# Substitutions in a minibinder against an Hpt domain-containing protein

The target is an Hpt domain-containing protein from Micrococcaceae.

Target sequence: MPEEALFDPQIIHTLAANLGNKALAYRFLSDYLDLLPRRKSRIIDALGDRDPEVAMDAILSLKITSAMVGAQDAENRCRILQSLVTQGNLGTAALEATALGNSIDALAADAQQILTFHDLLSPGGG

Starting binder sequence: MSDEERRREEIEALRARIYELLRRAAKYLSHDEIDWLLEAIDVAAEGGSERSLRAIERILERALRR

Predicted complex (target, then binder):
Amino acid sequence: MPEEALFDPQIIHTLAANLGNKALAYRFLSDYLDLLPRRKSRIIDALGDRDPEVAMDAILSLKITSAMVGAQDAENRCRILQSLVTQGNLGTAALEATALGNSIDALAADAQQILTFHDLLSPGGG
Amino acid sequence: MSDEERRREEIEALRARIYELLRRAAKYLSHDEIDWLLEAIDVAAEGGSERSLRAIERILERALRR
Repeated sequence: MPEEALFDPQIIHTLAANLGNKALAYRFLSDYLDLLPRRKSRIIDALGDRDPEVAMDAILSLKITSAMVGAQDAENRCRILQSLVTQGNLGTAALEATALGNSIDALAADAQQILTFHDLLSPGGG
Repeated sequence: MSDEERRREEIEALRARIYELLRRAAKYLSHDEIDWLLEAIDVAAEGGSERSLRAIERILERALRR
């Protein structure tokens, strides 16, 4: 699982090619990574507070944006969290949110490689 | 109807479908992410690129999948 599809860079690369604008495509990935810690914390905090409405909103925000950038493992973990919260199983959901946190750390490392290559190819750096 | 006019109609139909998907997704997105999507849609539509618009559409459809 970890070797296979934590992040599918083809979504970003295909969008960059189709738009003819690499800077635009990689800006989306950069924005996603900047928000990732806050989105994760919001899920964990809402489950710790036993607030299923806030948890669901936070889960869906991370799920949808993960699907958009190709972060398949994070997206799939959010689907599991969504189901558990819908069932009212907040205890198991909190455990799954910890696993999501570990997945996010691996995702950030993979995506940072992509951003590093983008920075090397960008004129001016900045 | 000319081929150019047909293409423009297809672009506008795709744009309309994407705006509806964005409306459904918007409460889950940051302002920066919404601005990004609006810019990507405008770039794709101004370039007359059905392929780019379909890529954006598929991204949003997949994201909104249950």

All structures and binding changes here are computed, not measured, and reflect how a structure prediction model rates each variant's interface.

## K27M and A44L

Problem: How does the starting design respond to K27M in helix 1 and A44L in helix 2?

Solution: Predicted affinity is essentially unchanged, so the starting design remains the current lead. Met27, like the lysine before it, only grazes target Asp57. Leu44 reaches further than alanine and rests against target Asn18 and Leu19, but the added contact brings no evident benefit.

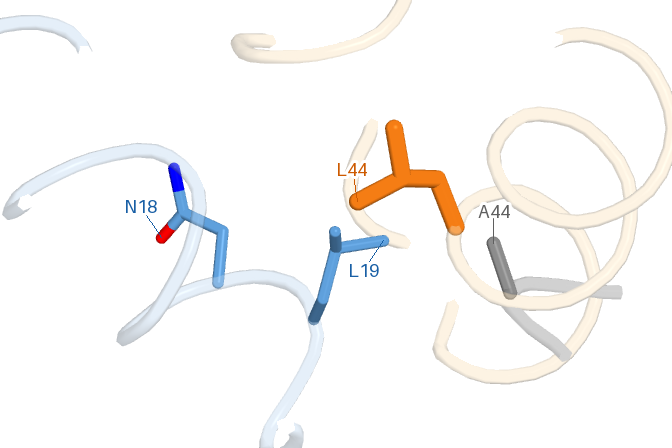
A44L beside target Asn18 and Leu19, with the old side chain gray, the new one orange and target residues blue. Here and below, any dashes link polar atoms that lie close in one sampled model; the text goes by what most predictions agree on, which may be fewer bonds.

## Y28V and S52K

Problem: What follows from Y28V in helix 1 and S52K in helix 3?

Solution: Predicted binding is far weaker, and the candidate is dropped. In the current lead, Tyr28 lies against target Leu60, Ser61 and Ile64, while Ser52 hydrogen-bonds to the backbone of target Asn18. Valine may be too short and lysine too bulky, but the candidate cannot be placed reliably, so its contacts are unknown.

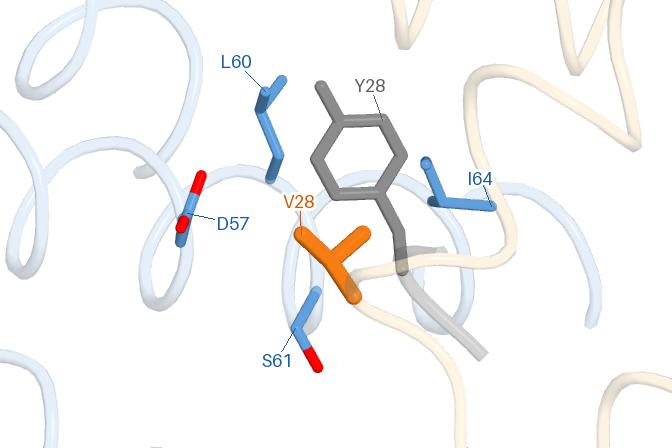
Y28V with target Asp57, Leu60, Ser61 and Ile64.

## E39D and R65T

Problem: E39D in helix 2 and R65T in the tail both shorten a side chain. What happens?

Solution: The calculation disfavors the pair, and neither is kept. Glu39 forms a salt bridge with target Arg27 and leans on target Leu24. Asp39 keeps the charge but loses the bridge, probably for lack of reach. Thr65 preserves the backbone hydrogen bond to target Lys63, while binder Arg62 loses its hold on target Ala67.

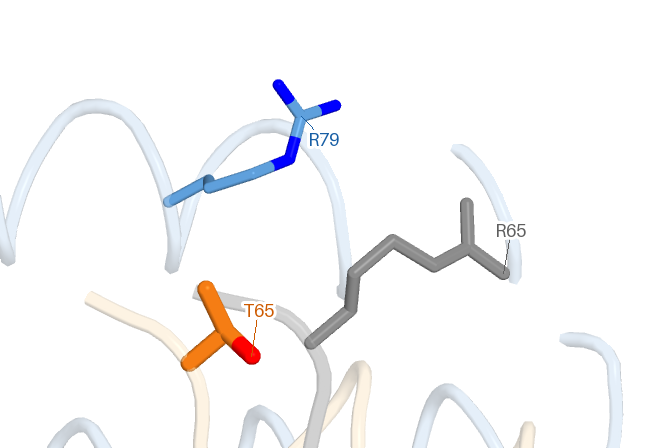
R65T near target Arg79.

## A44Y and R51N

Problem: How does a candidate with A44Y in helix 2 and R51N in helix 3 fare?

Solution: Its predicted affinity is lower, so the current lead stands. Tyr44 meets target Leu19, which alanine only skims, and hydrogen-bonds to its backbone. However, Asn51 gives up the arginine's contact with target Asn18, and binder Arg62 no longer rests on target Ala67. These losses may outweigh the gain.

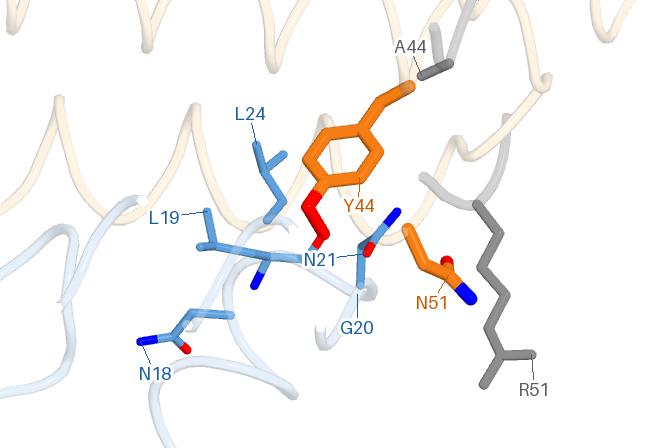
A44Y and R51N with target Asn18, Leu19 and their neighbors.

## K27R and I59L

Problem: Do the conservative substitutions K27R in helix 1 and I59L in helix 3 matter?

Solution: Predicted binding is stronger, and this candidate becomes the current lead. Binder Arg27 forms a salt bridge with target Asp57, which lysine hardly reaches. Leu59 keeps the contact with target Met68 but leaves target Ile11, and binder Ile56 settles against target Leu19. Arginine's longer reach and broad charged group plausibly explain the gain, though neither substitution is tested alone.

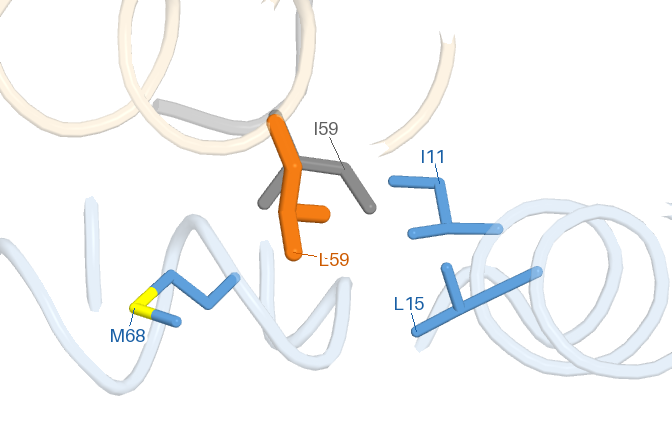
I59L with target Ile11, Leu15 and Met68.

## A40M, V43Y and S52G

Problem: What do A40M and V43Y in helix 2 do alongside S52G in helix 3?

Solution: Predicted affinity is higher, and all three join the current lead. Ala40 and Val43 make little or no contact, whereas Met40 covers target Leu15, Leu19 and Leu24, and Tyr43 lies against target Leu19, Asn21 and Leu24. Gly52 forfeits the serine's hydrogen bond to target Asn18, and binder Ile56 eases off target Leu19. Burying the leucine patch under larger side chains probably more than compensates.

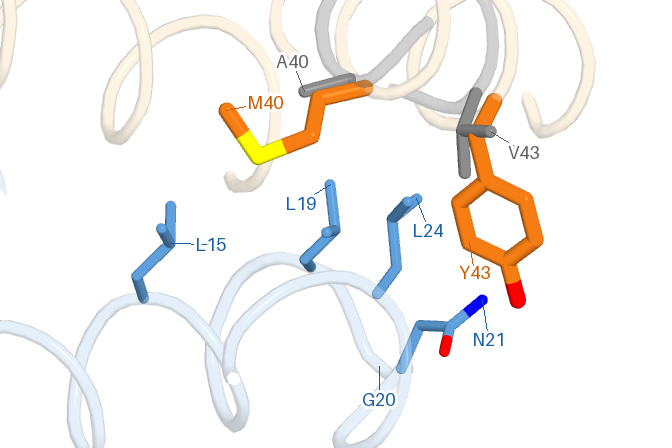
A40M and V43Y with target Leu15, Leu19, Asn21 and Leu24.

## E20R and L53A

Problem: E20R reverses a charge in helix 1, and L53A trims a side chain in helix 3. What is the effect?

Solution: Predicted binding stays about level, and the current lead is retained. Neither position steadily touches the target before or after, which may be why. A new backbone hydrogen bond between binder Gly52 and target Asn18 makes no apparent difference.

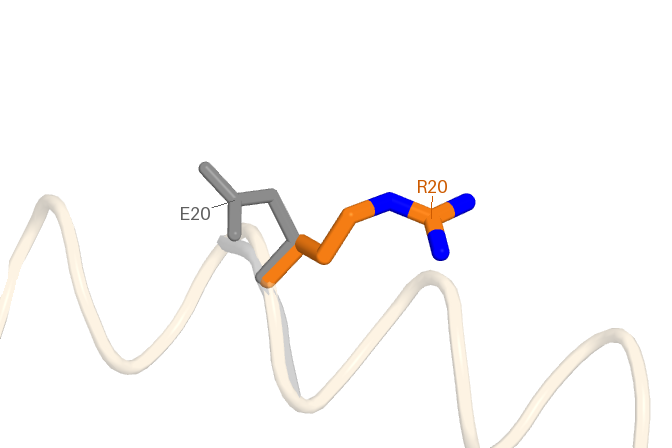
E20R, with no target residue close enough to draw.

## Y28L, M40V and A63L

Problem: Where does one substitution per helix, Y28L, M40V and A63L, leave the design?

Solution: Predicted affinity is much lower, and the candidate is set aside. Leu28 still meets target Ile64 but no longer covers target Leu60 and Ser61, and Val40 falls short of target Leu15. Leu63 touches target Ile64 and Met68 as alanine does, while binder Arg66 loses its hydrogen bond to target Arg79. Thinner coverage of both hydrophobic patches is a likely cause.

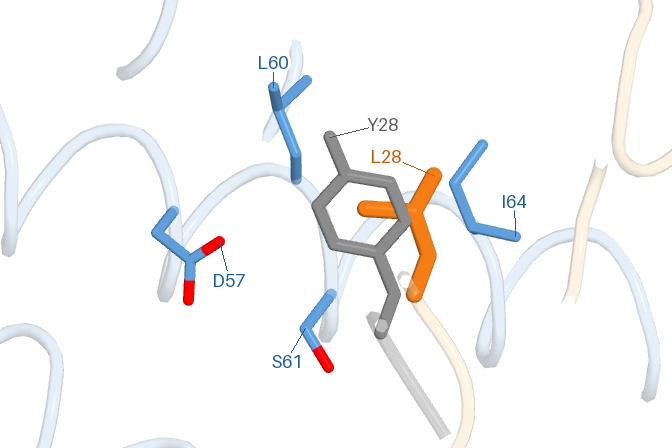
Y28L with target Asp57, Leu60, Ser61 and Ile64.

## I56V and R66A

Problem: What comes of I56V in helix 3 with R66A at the binder's C-terminus?

Solution: Predicted binding is weaker, so neither is adopted. Position 56 is marginal to the interface with either residue. The backbone hydrogen bond from position 66 moves from target Arg79 to target Lys63. Binder Trp36 and Ala63 also lose their close fit with target Leu15 and Ile64, respectively, suggesting a wider loosening.

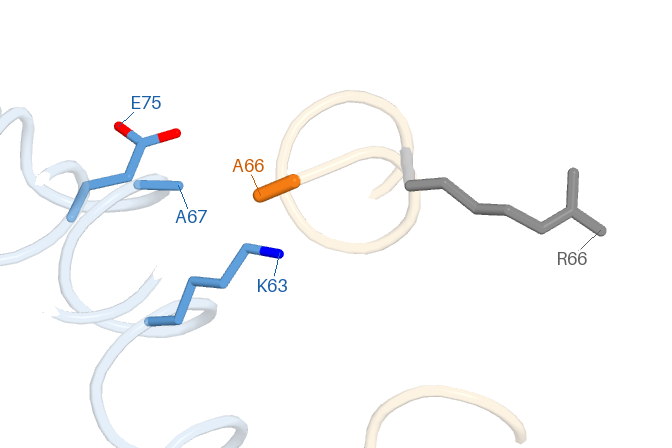
R66A near target Lys63, Ala67 and Glu75, with the old binder laid onto the new pose.

## I11V and A63G

Problem: I11V in helix 1 and A63G in helix 3 each remove a carbon. Does the prediction move?

Solution: The calculation shows no clear preference, so the current lead stays. Binder position 11 makes no lasting target contact. Ala63 sits against target Ile64 and Met68, which Gly63 merely brushes, so its methyl group appears dispensable.

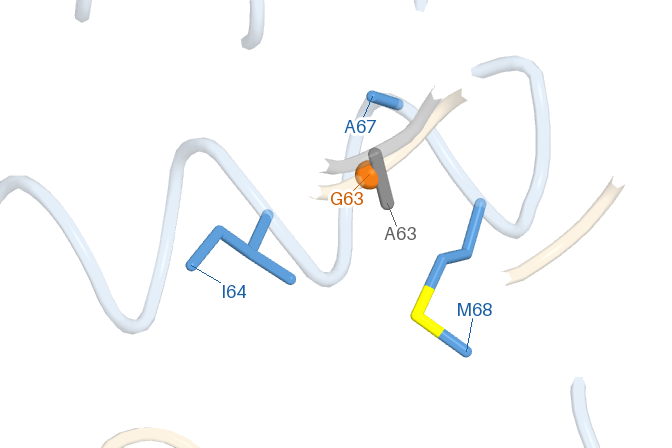
A63G with target Ile64, Ala67 and Met68.

## Y28R, E33R and A63V

Problem: How do Y28R in helix 1, E33R in helix 2 and A63V in helix 3 fare together?

Solution: They are strongly disfavored by the calculation and discarded. Binder Glu33 normally touches target Phe28 and forms a salt bridge with target Arg39, so an arginine there may be repelled. Arg28 would also bring charge to the largely nonpolar surface that tyrosine covers. Both explanations are tentative, since no dependable binding arrangement emerges.

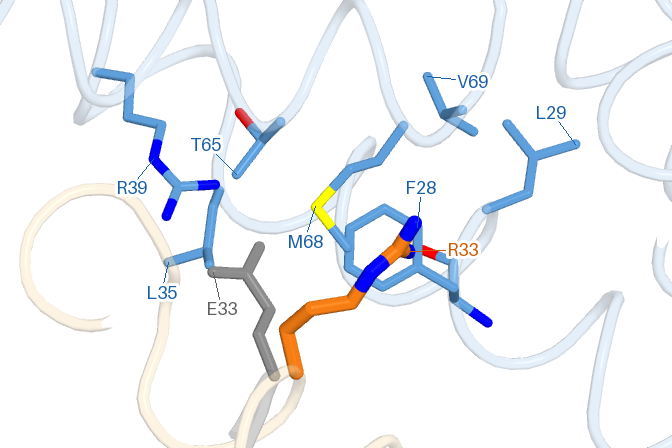
E33R near target Phe28, Leu35 and Arg39, with the candidate laid onto the earlier design's pose.

## A44D and R66Q

Problem: A44D in helix 2 and R66Q in the tail make the binder more negative. With what result?

Solution: Predicted affinity is lower, and the current lead holds. Gln66 retains the backbone hydrogen bond to target Arg79. Asp44 gains one to the backbone of target Gly20, but binder Tyr43 comes off target Leu19 and Leu24, and binder Met40 off target Leu15. The polar contact seems a poor trade for that hydrophobic cover.

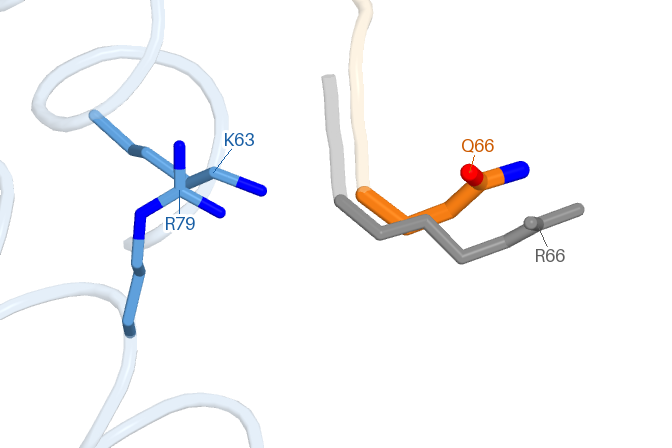
R66Q with target Lys63 and Arg79.

## Y28F, L29E and E33K

Problem: What happens with Y28F, L29E and E33K, in and around the loop joining helices 1 and 2?

Solution: Predicted binding is much weaker, and none is carried forward. Binder Phe28 loses target Leu60. Glu29 replaces a lightly engaged leucine and pairs with target Arg42, but Lys33 loses the salt bridge to target Arg39 and sits near the like-charged target Arg38. The binder shifts, and its Trp36 loses contacts with target Leu15, Leu24 and Arg27. The rearranged charges may drive that shift.

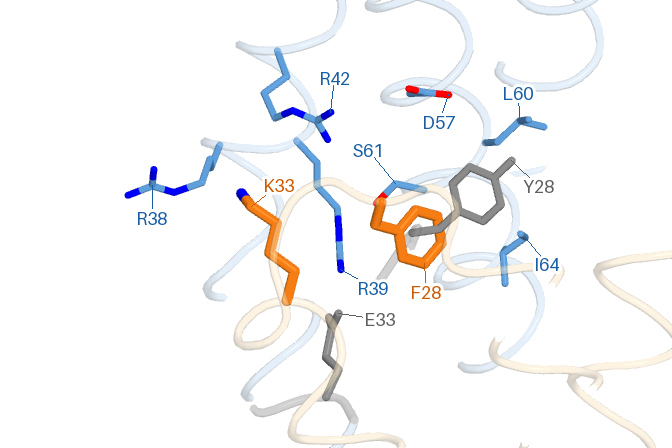
Y28F and E33K with target Arg38, Arg39, Arg42, Leu60 and Ile64.

## L37A, A63G and R65N

Problem: What is the effect of smaller side chains at L37A in helix 2, A63G in helix 3 and R65N in the tail?

Solution: The calculation disfavors this candidate, leaving the current lead in place. Ala37 cannot reach target Met68 as leucine does, and Asn65 loses the backbone hydrogen bond to target Lys63. Because A63G is tolerated alongside I11V, the other two substitutions are the likelier causes.

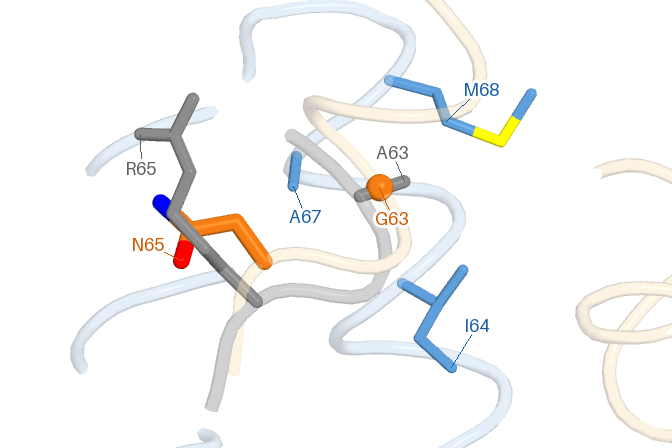
A63G and R65N with target Ile64, Ala67 and Met68.

## Y43H and S49Y

Problem: Y43H removes a tyrosine from helix 2, and S49Y adds one to the following loop. How does the exchange turn out?

Solution: Predicted affinity is far lower, so the pair is rejected. His43 keeps target Asn21 and hydrogen-bonds to the backbone of target Leu19, but gives up the tyrosine's nonpolar contacts with target Leu19 and Leu24. Tyr49, unlike serine, reaches target Leu19 and Gly20, while binder Trp36, Ala55 and Arg62 all lose contacts. The new ring apparently cannot stand in for the old.

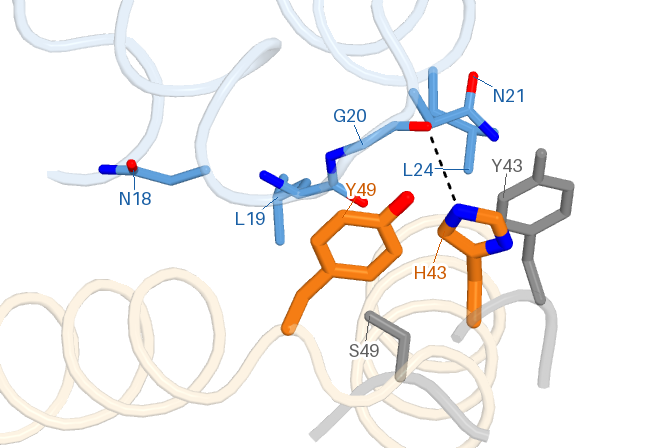
Y43H and S49Y with target Leu19, Gly20, Asn21 and Leu24.

## L59E and A63P

Problem: How does the design respond to L59E and A63P, both in helix 3?

Solution: The calculation heavily disfavors them, and neither is kept. Glu59 still touches target Met68, and Pro63 meets target Lys63, Ile64 and Ala67, but binder Trp36, Arg51 and Arg62 lose contacts. A charge against methionine and a helix-disrupting proline could each be costly.

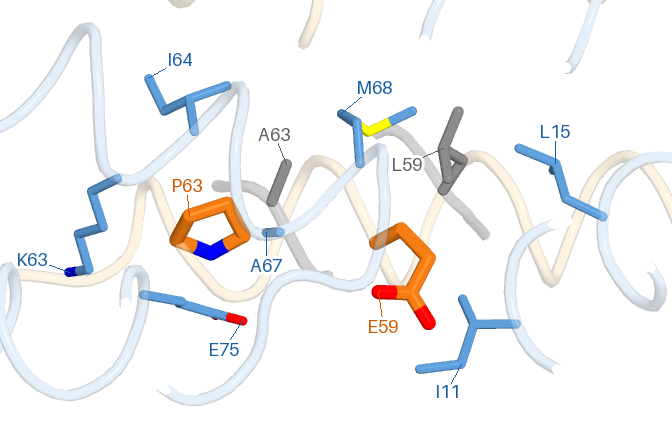
A63P and L59E with target Lys63, Ile64, Ala67 and Met68.

## Y28N, M40F and R65Q

Problem: What results from Y28N in helix 1, M40F in helix 2 and R65Q in the tail?

Solution: Predicted binding is far weaker, and the current lead remains. Asn28 keeps the tyrosine's partners and adds a hydrogen bond to target Asp57. Phe40 extends the methionine's contacts to target Ala25 and Phe28, and Gln65 still bonds to target Lys63. The contacts do not explain this result, although asparagine presumably buries less surface than an aromatic ring.

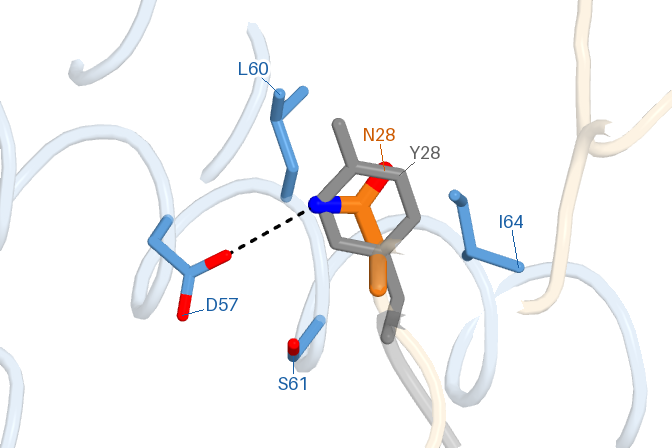
Y28N with target Asp57, Leu60, Ser61 and Ile64.

## Y28W, S30W and E33I

Problem: What do Y28W, S30W and E33I do around the binder's first connecting loop?

Solution: Predicted affinity is lower, and the candidate is not adopted. Trp30 reaches well beyond serine, lying against target Tyr32, Leu35, Arg39, Leu62 and Thr65. Yet Trp28 no longer covers target Leu60 and Ser61, and Ile33 keeps target Phe28 but cannot form the salt bridge to target Arg39. The added bulk seems not to repay these losses.

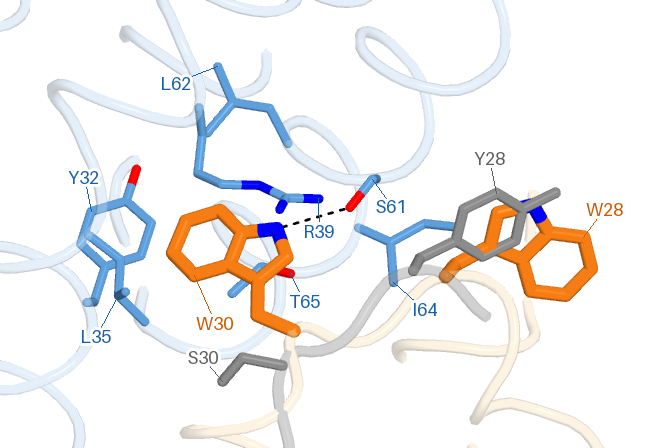
Y28W and S30W with target Tyr32, Leu35, Arg39, Ser61 and Ile64.

## The design with K27R, A40M, V43Y, S52G and I59L

The best design overall carries these five substitutions. Its predicted binding is far stronger than that of the starting design, and its interface is modelled with confidence.

Final sequence: MSDEERRREEIEALRARIYELLRRAARYLSHDEIDWLLEMIDYAAEGGSERGLRAIERLLERALRR

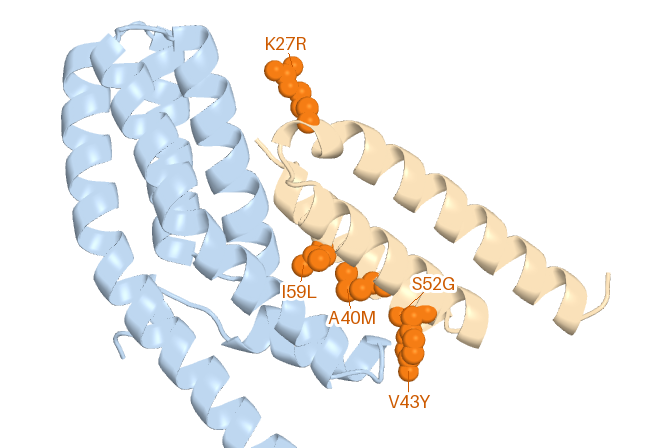
The whole final complex, with the target pale blue, the binder pale orange and side chains that differ from the start as orange spheres.

The predictions favor a binder that covers the target's hydrophobic patches with well-fitted side chains. On helix 2, flexible Met40 and aromatic Tyr43 cover the patch formed by target Leu15, Leu19 and Leu24, beside binder Trp36, which spans target Leu15, Arg27, Phe28 and Met68. Nonpolar Leu37 and Leu59 meet target Met68, and a small residue suffices at binder position 63. Tyrosine appears preferred at binder position 28, over target Leu60, Ser61 and Ile64: every candidate replacing it is disfavored, though always with other substitutions present.

Around these patches, the predictions favor long, complementary charges: binder Arg27 with target Asp57, binder Glu33 with target Arg39, and binder Glu39 with target Arg27. Bearing in mind that substitutions are only tested in groups, the calculations argue against breaking those salt bridges, shrinking binder positions 37, 40 or 43, or placing a charge at 59 or a proline at 63. Extra contacts elsewhere are not predicted to help when they come at the expense of this arrangement.